Scientist: How does an antibody grip a surface that mixes oily side chains with polar ones and exposed loop backbone? That is the problem at this site on the minor tail protein.

The target is: MGDAMKPTIGRIVHYHSHGTPNGEYPQAPHAAIITAVYPAGIVGLPNNGVVYVGLCILHPTGWFFNQMVPYSDEPVPGSWSWPPHVEDDNPVR

The starting antibody Fv is: VH: EVQLVQSGAELKKPGESLKISCKASGYSFTSYYIVWVRQMPGEGLEWMGSILPGLSLSRYSLSFEGRVTFSVDKSTTTAYLQWSSLKVSDSAIYYCAREYVDPFFDQWLDPWGQGTLVTVSS VL: DIVMTQSPSSLSASVGDRVTITCRASQSVGNYFNWYQQKPGKAPKVLIYAVSNLQSGIPSRFSGSGSGSHFTLTISSLQPEDFATYYCQEIGYFNIVTFGQGTKVEIK

This is the structural model for those sequences.
Amino acid sequence: MGDAMKPTIGRIVHYHSHGTPNGEYPQAPHAAIITAVYPAGIVGLPNNGVVYVGLCILHPTGWFFNQMVPYSDEPVPGSWSWPPHVEDDNPVR
Amino acid sequence: EVQLVQSGAELKKPGESLKISCKASGYSFTSYYIVWVRQMPGEGLEWMGSILPGLSLSRYSLSFEGRVTFSVDKSTTTAYLQWSSLKVSDSAIYYCAREYVDPFFDQWLDPWGQGTLVTVSS
Amino acid sequence: DIVMTQSPSSLSASVGDRVTITCRASQSVGNYFNWYQQKPGKAPKVLIYAVSNLQSGIPSRFSGSGSGSHFTLTISSLQPEDFATYYCQEIGYFNIVTFGQGTKVEIK
Repeated sequence: MGDAMKPTIGRIVHYHSHGTPNGEYPQAPHAAIITAVYPAGIVGLPNNGVVYVGLCILHPTGWFFNQMVPYSDEPVPGSWSWPPHVEDDNPVR
Repeated sequence: EVQLVQSGAELKKPGESLKISCKASGYSFTSYYIVWVRQMPGEGLEWMGSILPGLSLSRYSLSFEGRVTFSVDKSTTTAYLQWSSLKVSDSAIYYCAREYVDPFFDQWLDPWGQGTLVTVSS
Repeated sequence: DIVMTQSPSSLSASVGDRVTITCRASQSVGNYFNWYQQKPGKAPKVLIYAVSNLQSGIPSRFSGSGSGSHFTLTISSLQPEDFATYYCQEIGYFNIVTFGQGTKVEIK
């Protein structure tokens, strides 16, 4: 089932972290807030259909900003993705 | 040990094509950008652009867009820089470097390859 | 675009001298600010990352400071192996990488 949602400023997404070489921090998804959506044709961006955003990445030790984060369906470190869809047994009121 | 090992020096004529390599080892190749840097004779460091191997996504600085192409081969953990038609003004040392990102999202270039000297002369 | 200007472009100093190199950005930058050392015929290497953090294996005579648009690399007591060119570098808005023009440190 495809989800054709467009990214908008303020949406919560997943950012895929790199982890550390020695394993102190694992590679993992982090909650992140879209702070910017970059249109096609921005200087240095290929027009390849990949959506780039700015993120505020929410980490247990703080929050961190990263710019020009590319979209990926797969959890590639340094990319963002939509969180998995979960069916709601009891819809929020 | 994390290493980037670049291909050897090149002596070329104007108009020839060239592809130079940067072999990565000791880390997850697909996880970090590879940055290309030019250093012209007697001059400073100039960012050419970056490629994310996991997505084969390249970004080029304005000075280099249309002049060079970045690519990767994930199976050999190798990044490539190529020209379709060299100019004398392309004579320089070309470095690859990994853009390391720590858990706090600080970013710096570490390690660097040893550099590839490209000489283009008539 | 951010322009990074280093001062001085070159300097001559004696072993034991305190050396200060500055880097000014045309706009305020964050903590994505680094210093590299390059010796003749060699690749650059990182000395200091995130303004003030000393990379593993770099002698404590190197230090970094600054914020906003003004940054400083200090060598507290210059050693013979410190004669090199030093570059500031930032990763700015849109993740564009910019280097300063370099500061060459030579023996007097």

Colleague: It must cover nonpolar surface while giving buried polar groups hydrogen-bond partners. All structures and outcomes here are computed, not measured. Numbering runs sequentially along each chain, not by an antibody scheme. Binder residues are marked heavy or light; the rest are the target's.

Scientist: Take heavy V101S with heavy D102E. The valine rests on H18, and the aspartate has no steady partner.

Colleague: This candidate is expected to be a stronger binder and becomes the template, the design we build on and compare against. The serine only grazes H18, but the glutamate reaches S17 and H18. Heavy Y32 gains a hydrogen bond to the G19 backbone, and heavy Y33 meets H18. Longer reach beside a smaller neighbour may suit this loop, though neither change is isolated.

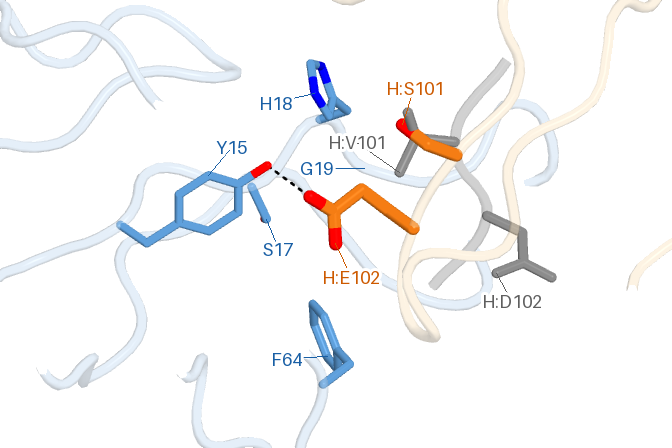
Heavy V101S and D102E near target S17, H18 and G19, with old side chains gray, new ones orange and target residues blue. These views use one predicted model apiece and draw its polar contacts as dashes; a bond that most other predictions lack is treated as absent in the text.

Scientist: What about heavy G54P and R59Q? The glycine brushes V76, and the arginine lies against M68.

Colleague: The pair is predicted to be neutral, so the template stays. Proline settles on V76 and glutamine touches P46 and M68, but heavy L55 loses P70. Gains and losses may cancel.

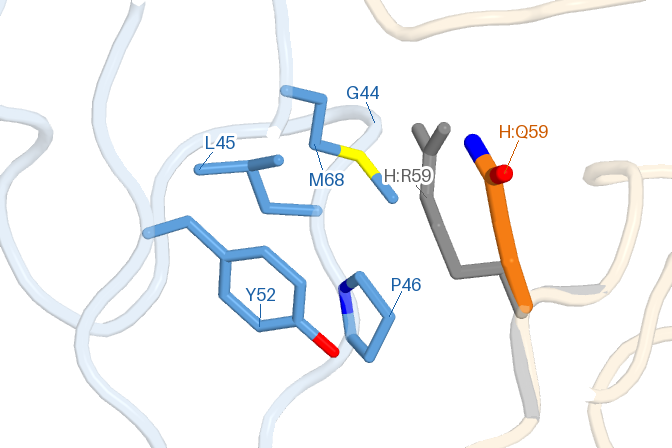
Heavy R59Q beside target P46 and M68.

Scientist: And light F94L? The ring contacts Y38, I42, L45 and M68, while its backbone hydrogen-bonds to Q67.

Colleague: Predicted affinity is higher, and the change joins the template. Leucine keeps all of those except L45, and the light G92 backbone gains a bond to Q67. A smaller hydrophobic group probably lets the loop settle while still covering the patch.

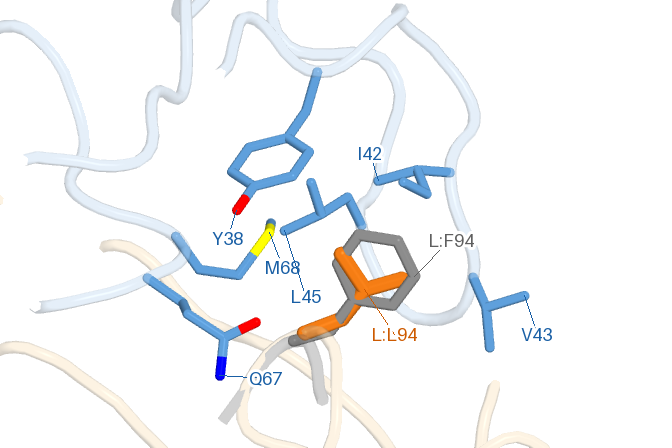
Light F94L among target Y38, I42, Q67 and M68.

Scientist: Consider heavy F105Y with light Y93L. The phenylalanine sits against Y15, I57 and F64; the light tyrosine skims Y38 and Q67.

Colleague: That scores below the template. Heavy Y105 lies on T20 and Y25 instead, light L93 finds no steady partner, and light G92 loses its bond. The added hydroxyl may disfavor the ring's former nonpolar setting, but either change could be responsible.

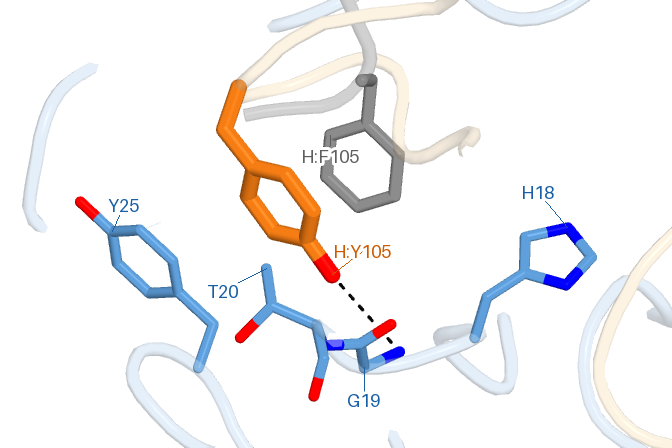
Heavy F105Y near target T20 and Y25, with the old binder laid onto the new pose.

Scientist: Heavy F104 touches F64, and light G92 has that backbone bond to Q67. How do heavy F104L and light G92I fare?

Colleague: They are expected to hurt badly. Leucine still touches F64, while isoleucine meets F65 and lacks the Q67 bond. A branched side chain may distort a loop shape that glycine allows, though the pairing leaves blame uncertain.

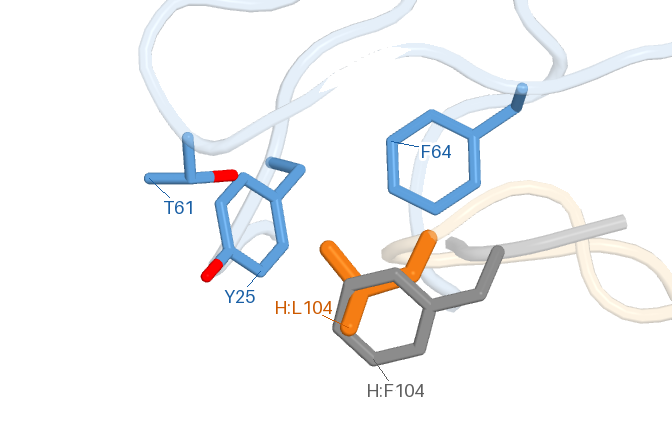
Heavy F104L with target Y25, T61 and F64.

Scientist: What of heavy S31L and P103V? The serine touches P77 and bonds to H18 through its backbone; the proline leans on Y25.

Colleague: Predicted affinity is much lower. Leucine preserves the serine's contacts, but valine leaves Y25 and only brushes S17, H30 and F64. Losing proline's rigidity may unsettle heavy CDR3, the third binding loop, and leucine's bulk could also contribute.

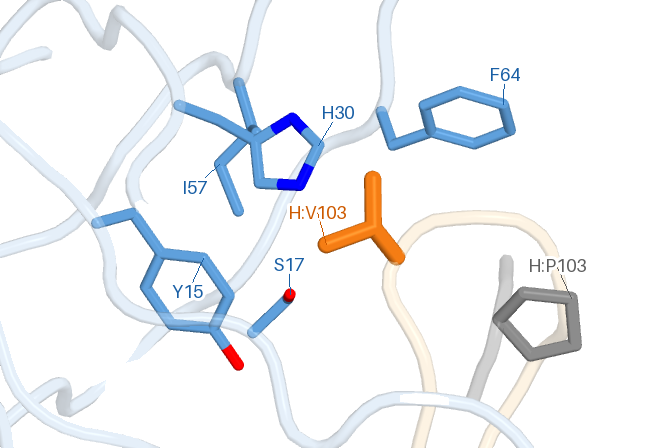
Heavy P103V near target S17, H30 and F64, with the old binder laid onto the new pose.

Scientist: Heavy D106 has no steady target contact. What does heavy D106G do?

Colleague: It is predicted to be deleterious. Glycine makes no steady contact either, but its neighbours shift: heavy S101 and E102 gain bonds to H18, while heavy P103 trades Y25 for F64 and heavy F105 leaves Y15 and I57. The effect seems indirect, perhaps through added flexibility.

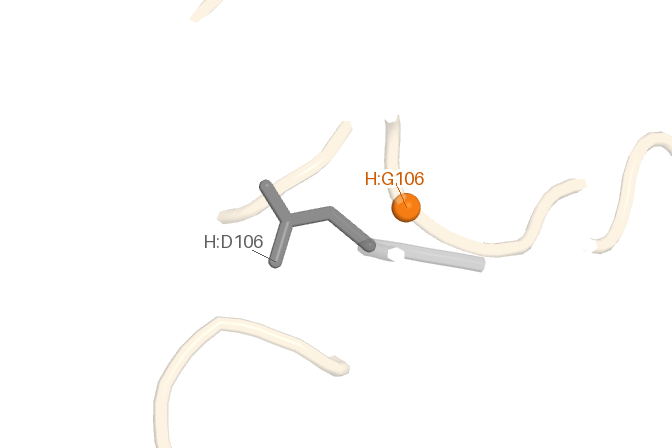
Heavy D106G, with no target residue close enough to draw.

Scientist: And heavy E102P, where the glutamate lies along H18 and G19?

Colleague: This is expected to be a far weaker binder. Proline merely grazes T20, and heavy Y33 loses H18. Proline lacks glutamate's reach and hydrogen-bonding groups, which probably matter against this loop.

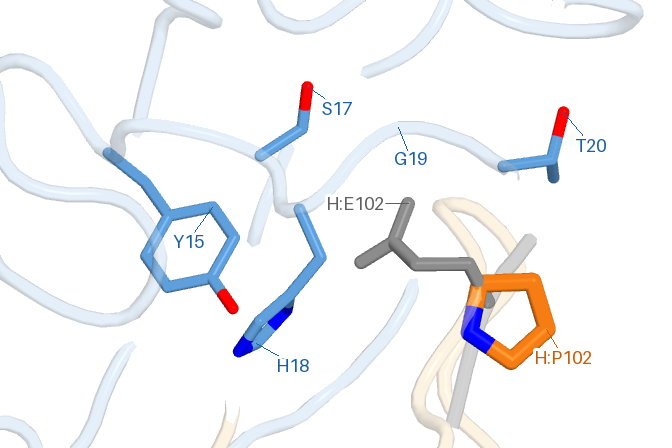
Heavy E102P beside target H18, G19 and T20.

Scientist: How about heavy S31E, at the serine that contacts H18 and P77?

Colleague: It scores below the template. Both contacts survive, though heavy Y33 again loses H18. The contacts explain little; a larger, charged residue may simply fit less comfortably here.

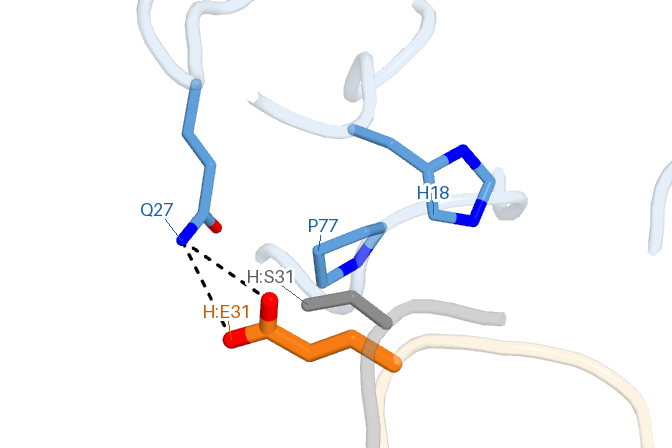
Heavy S31E with target H18, Q27 and P77.

Scientist: Take light L94F and N95R. The leucine covers Y38, I42 and M68 and bonds to Q67; the asparagine bonds to Q67's backbone and side chain.

Colleague: Together they are predicted to be strongly deleterious. Phenylalanine misses I42, and although arginine bonds to N66 and touches Q67 and M68, the loop's hydrogen bonds to Q67 disappear. Restoring phenylalanine undoes an earlier gain, and arginine is probably too long to replace asparagine's compact amide.

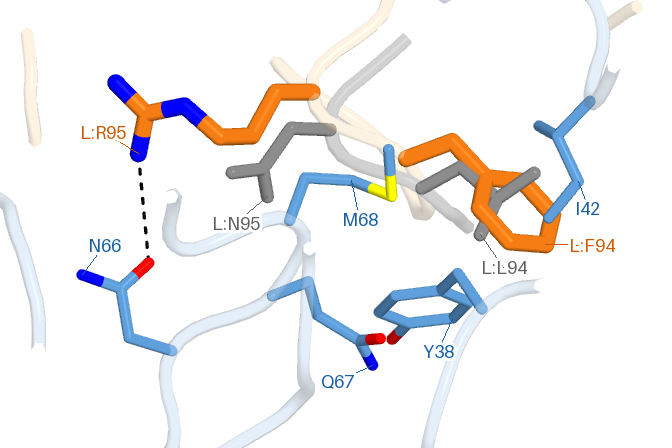
Light L94F and N95R near target Y38, N66, Q67 and M68.

Scientist: Heavy Y33 rests on H18, and heavy R59 on L45 and M68. What happens with heavy Y33L and R59F?

Colleague: Predicted affinity is far lower. No reliable bound arrangement emerges, so new contacts cannot be described. Losing either the aromatic ring or the flexible, charged side chain might be the cause.

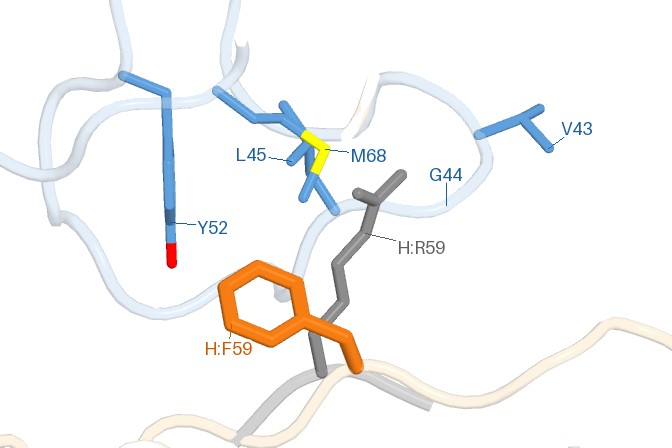
Heavy R59F with target L45, Y52 and M68.

Scientist: And heavy E102P with F104L, replacing the glutamate on H18 and G19 and the ring on F64?

Colleague: The combination is expected to hurt. Proline just brushes T20, and leucine has no steady contact. The penalty is milder than for the proline alone, which suggests that heavy F104L is not harmful in every setting.

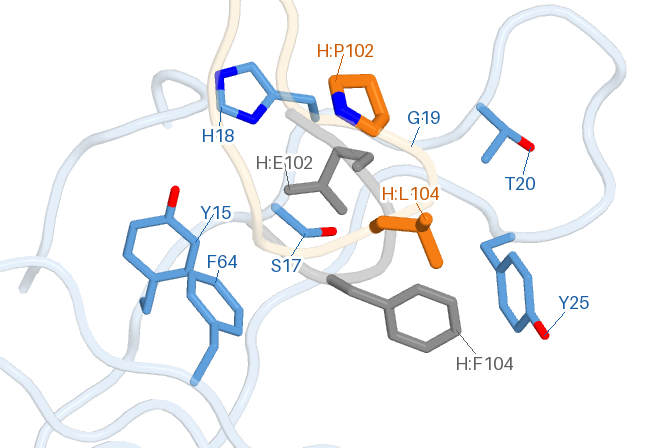
Heavy E102P and F104L near target H18, G19, T20 and F64.

Scientist: What about heavy L55F and E102L? The original leucine spans P70, S72 and V76, and the glutamate meets H18 and G19.

Colleague: That candidate scores far below the template, and its placement is too uncertain to read contacts from. Phenylalanine might crowd its patch, or leucine might suit the polar loop poorly.

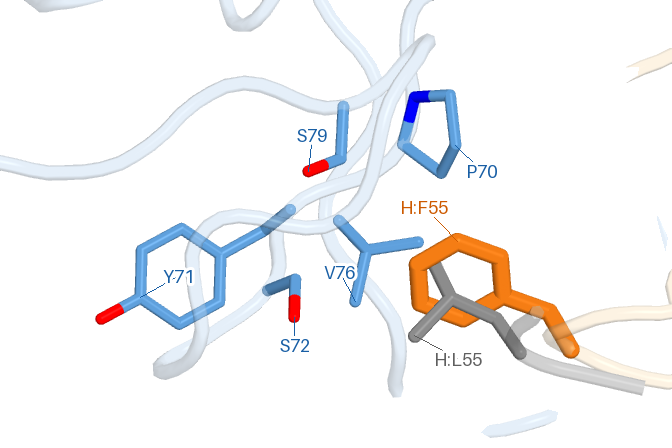
Heavy L55F beside target P70, S72 and V76.

Scientist: Consider heavy D106G with W108P. Neither original residue steadily touches the target.

Colleague: The pair is predicted to be beneficial and enters the template. Neither new residue makes steady contact, but heavy E102 gains bonds to the H18 and G19 backbone, and heavy Y100 reaches T20. Since the glycine alone is expected to hurt, the proline makes the difference, at least alongside it. It may restrain the loosened loop in a useful shape.

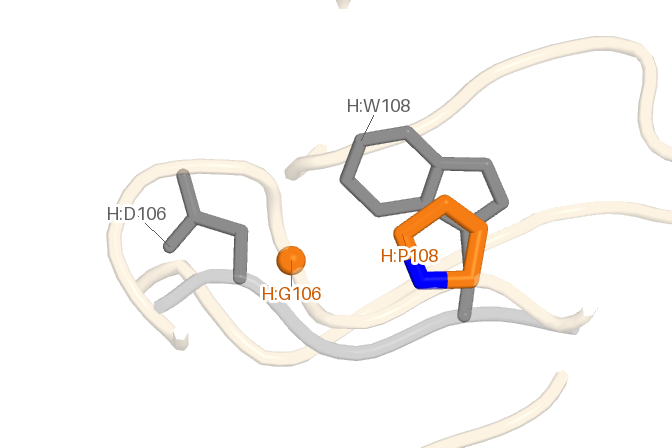
Heavy D106G and W108P, with no target residue close enough to draw.

Scientist: How do heavy S58T and light L94N fare? The serine skims G44, P46 and Y52; the leucine covers Y38, I42 and M68 and bonds to Q67.

Colleague: A much weaker binder is expected, with no dependable model of the complex. A polar amide plausibly suits the leucine's oily patch badly, though the threonine may share the blame.

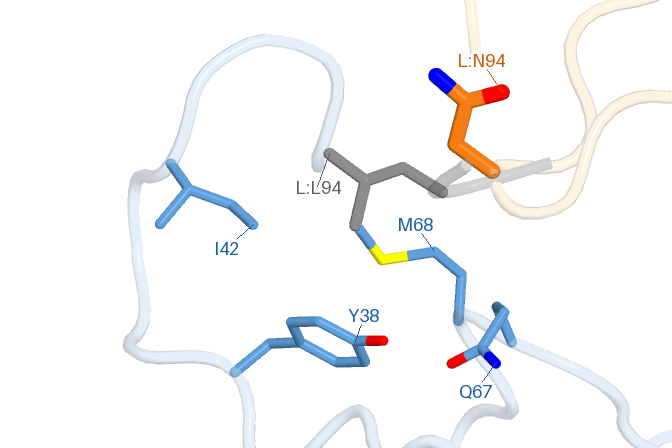
Light L94N among target Y38, I42, Q67 and M68.

Scientist: Which design comes out best overall?

Colleague: The one carrying heavy V101S, D102E, D106G and W108P, plus light F94L. Its predicted affinity is far higher than the starting design's, and its interface is modelled with confidence.

Its sequence is: VH: EVQLVQSGAELKKPGESLKISCKASGYSFTSYYIVWVRQMPGEGLEWMGSILPGLSLSRYSLSFEGRVTFSVDKSTTTAYLQWSSLKVSDSAIYYCAREYSEPFFGQPLDPWGQGTLVTVSS VL: DIVMTQSPSSLSASVGDRVTITCRASQSVGNYFNWYQQKPGKAPKVLIYAVSNLQSGIPSRFSGSGSGSHFTLTISSLQPEDFATYYCQEIGYLNIVTFGQGTKVEIK

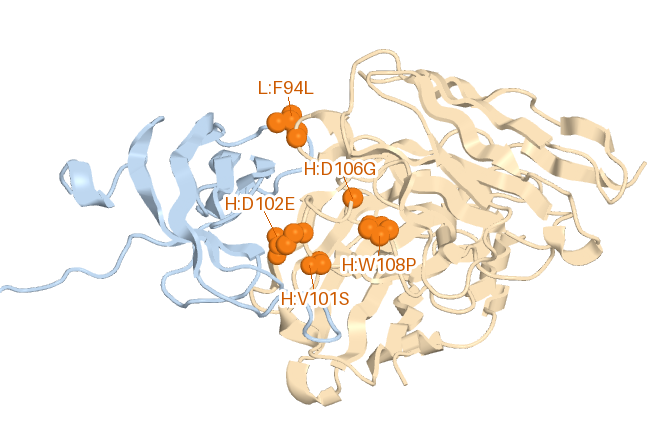
The final complex, with the target pale blue, the binder pale orange and side chains that differ from the start as orange spheres.

Scientist: So what does this target want from a binder?

Colleague: The predictions favor polar partners for the loop around H18 and G19: glutamate at heavy 102, bonding to that backbone and to Y15, with a small serine at heavy 101 and tyrosines at heavy 32 and 33. On the Y38, I42 and M68 patch they favor leucine over phenylalanine at light 94, with light G92 and N95 hydrogen-bonding to Q67. Heavy L55 and L57 cover the surface around P70, heavy P103 and F104 meet F64, and heavy F105 lies on T20 and Y25, though none of these is varied alone. Loop shape seems to matter too, with heavy G106 favored only alongside heavy P108.

They argue against proline at heavy 102 and glutamate at heavy 31. Less certainly, because the changes come in pairs, they also discourage bulk at light 92, a polar residue at light 94, arginine at light 95 and giving up the proline at heavy 103.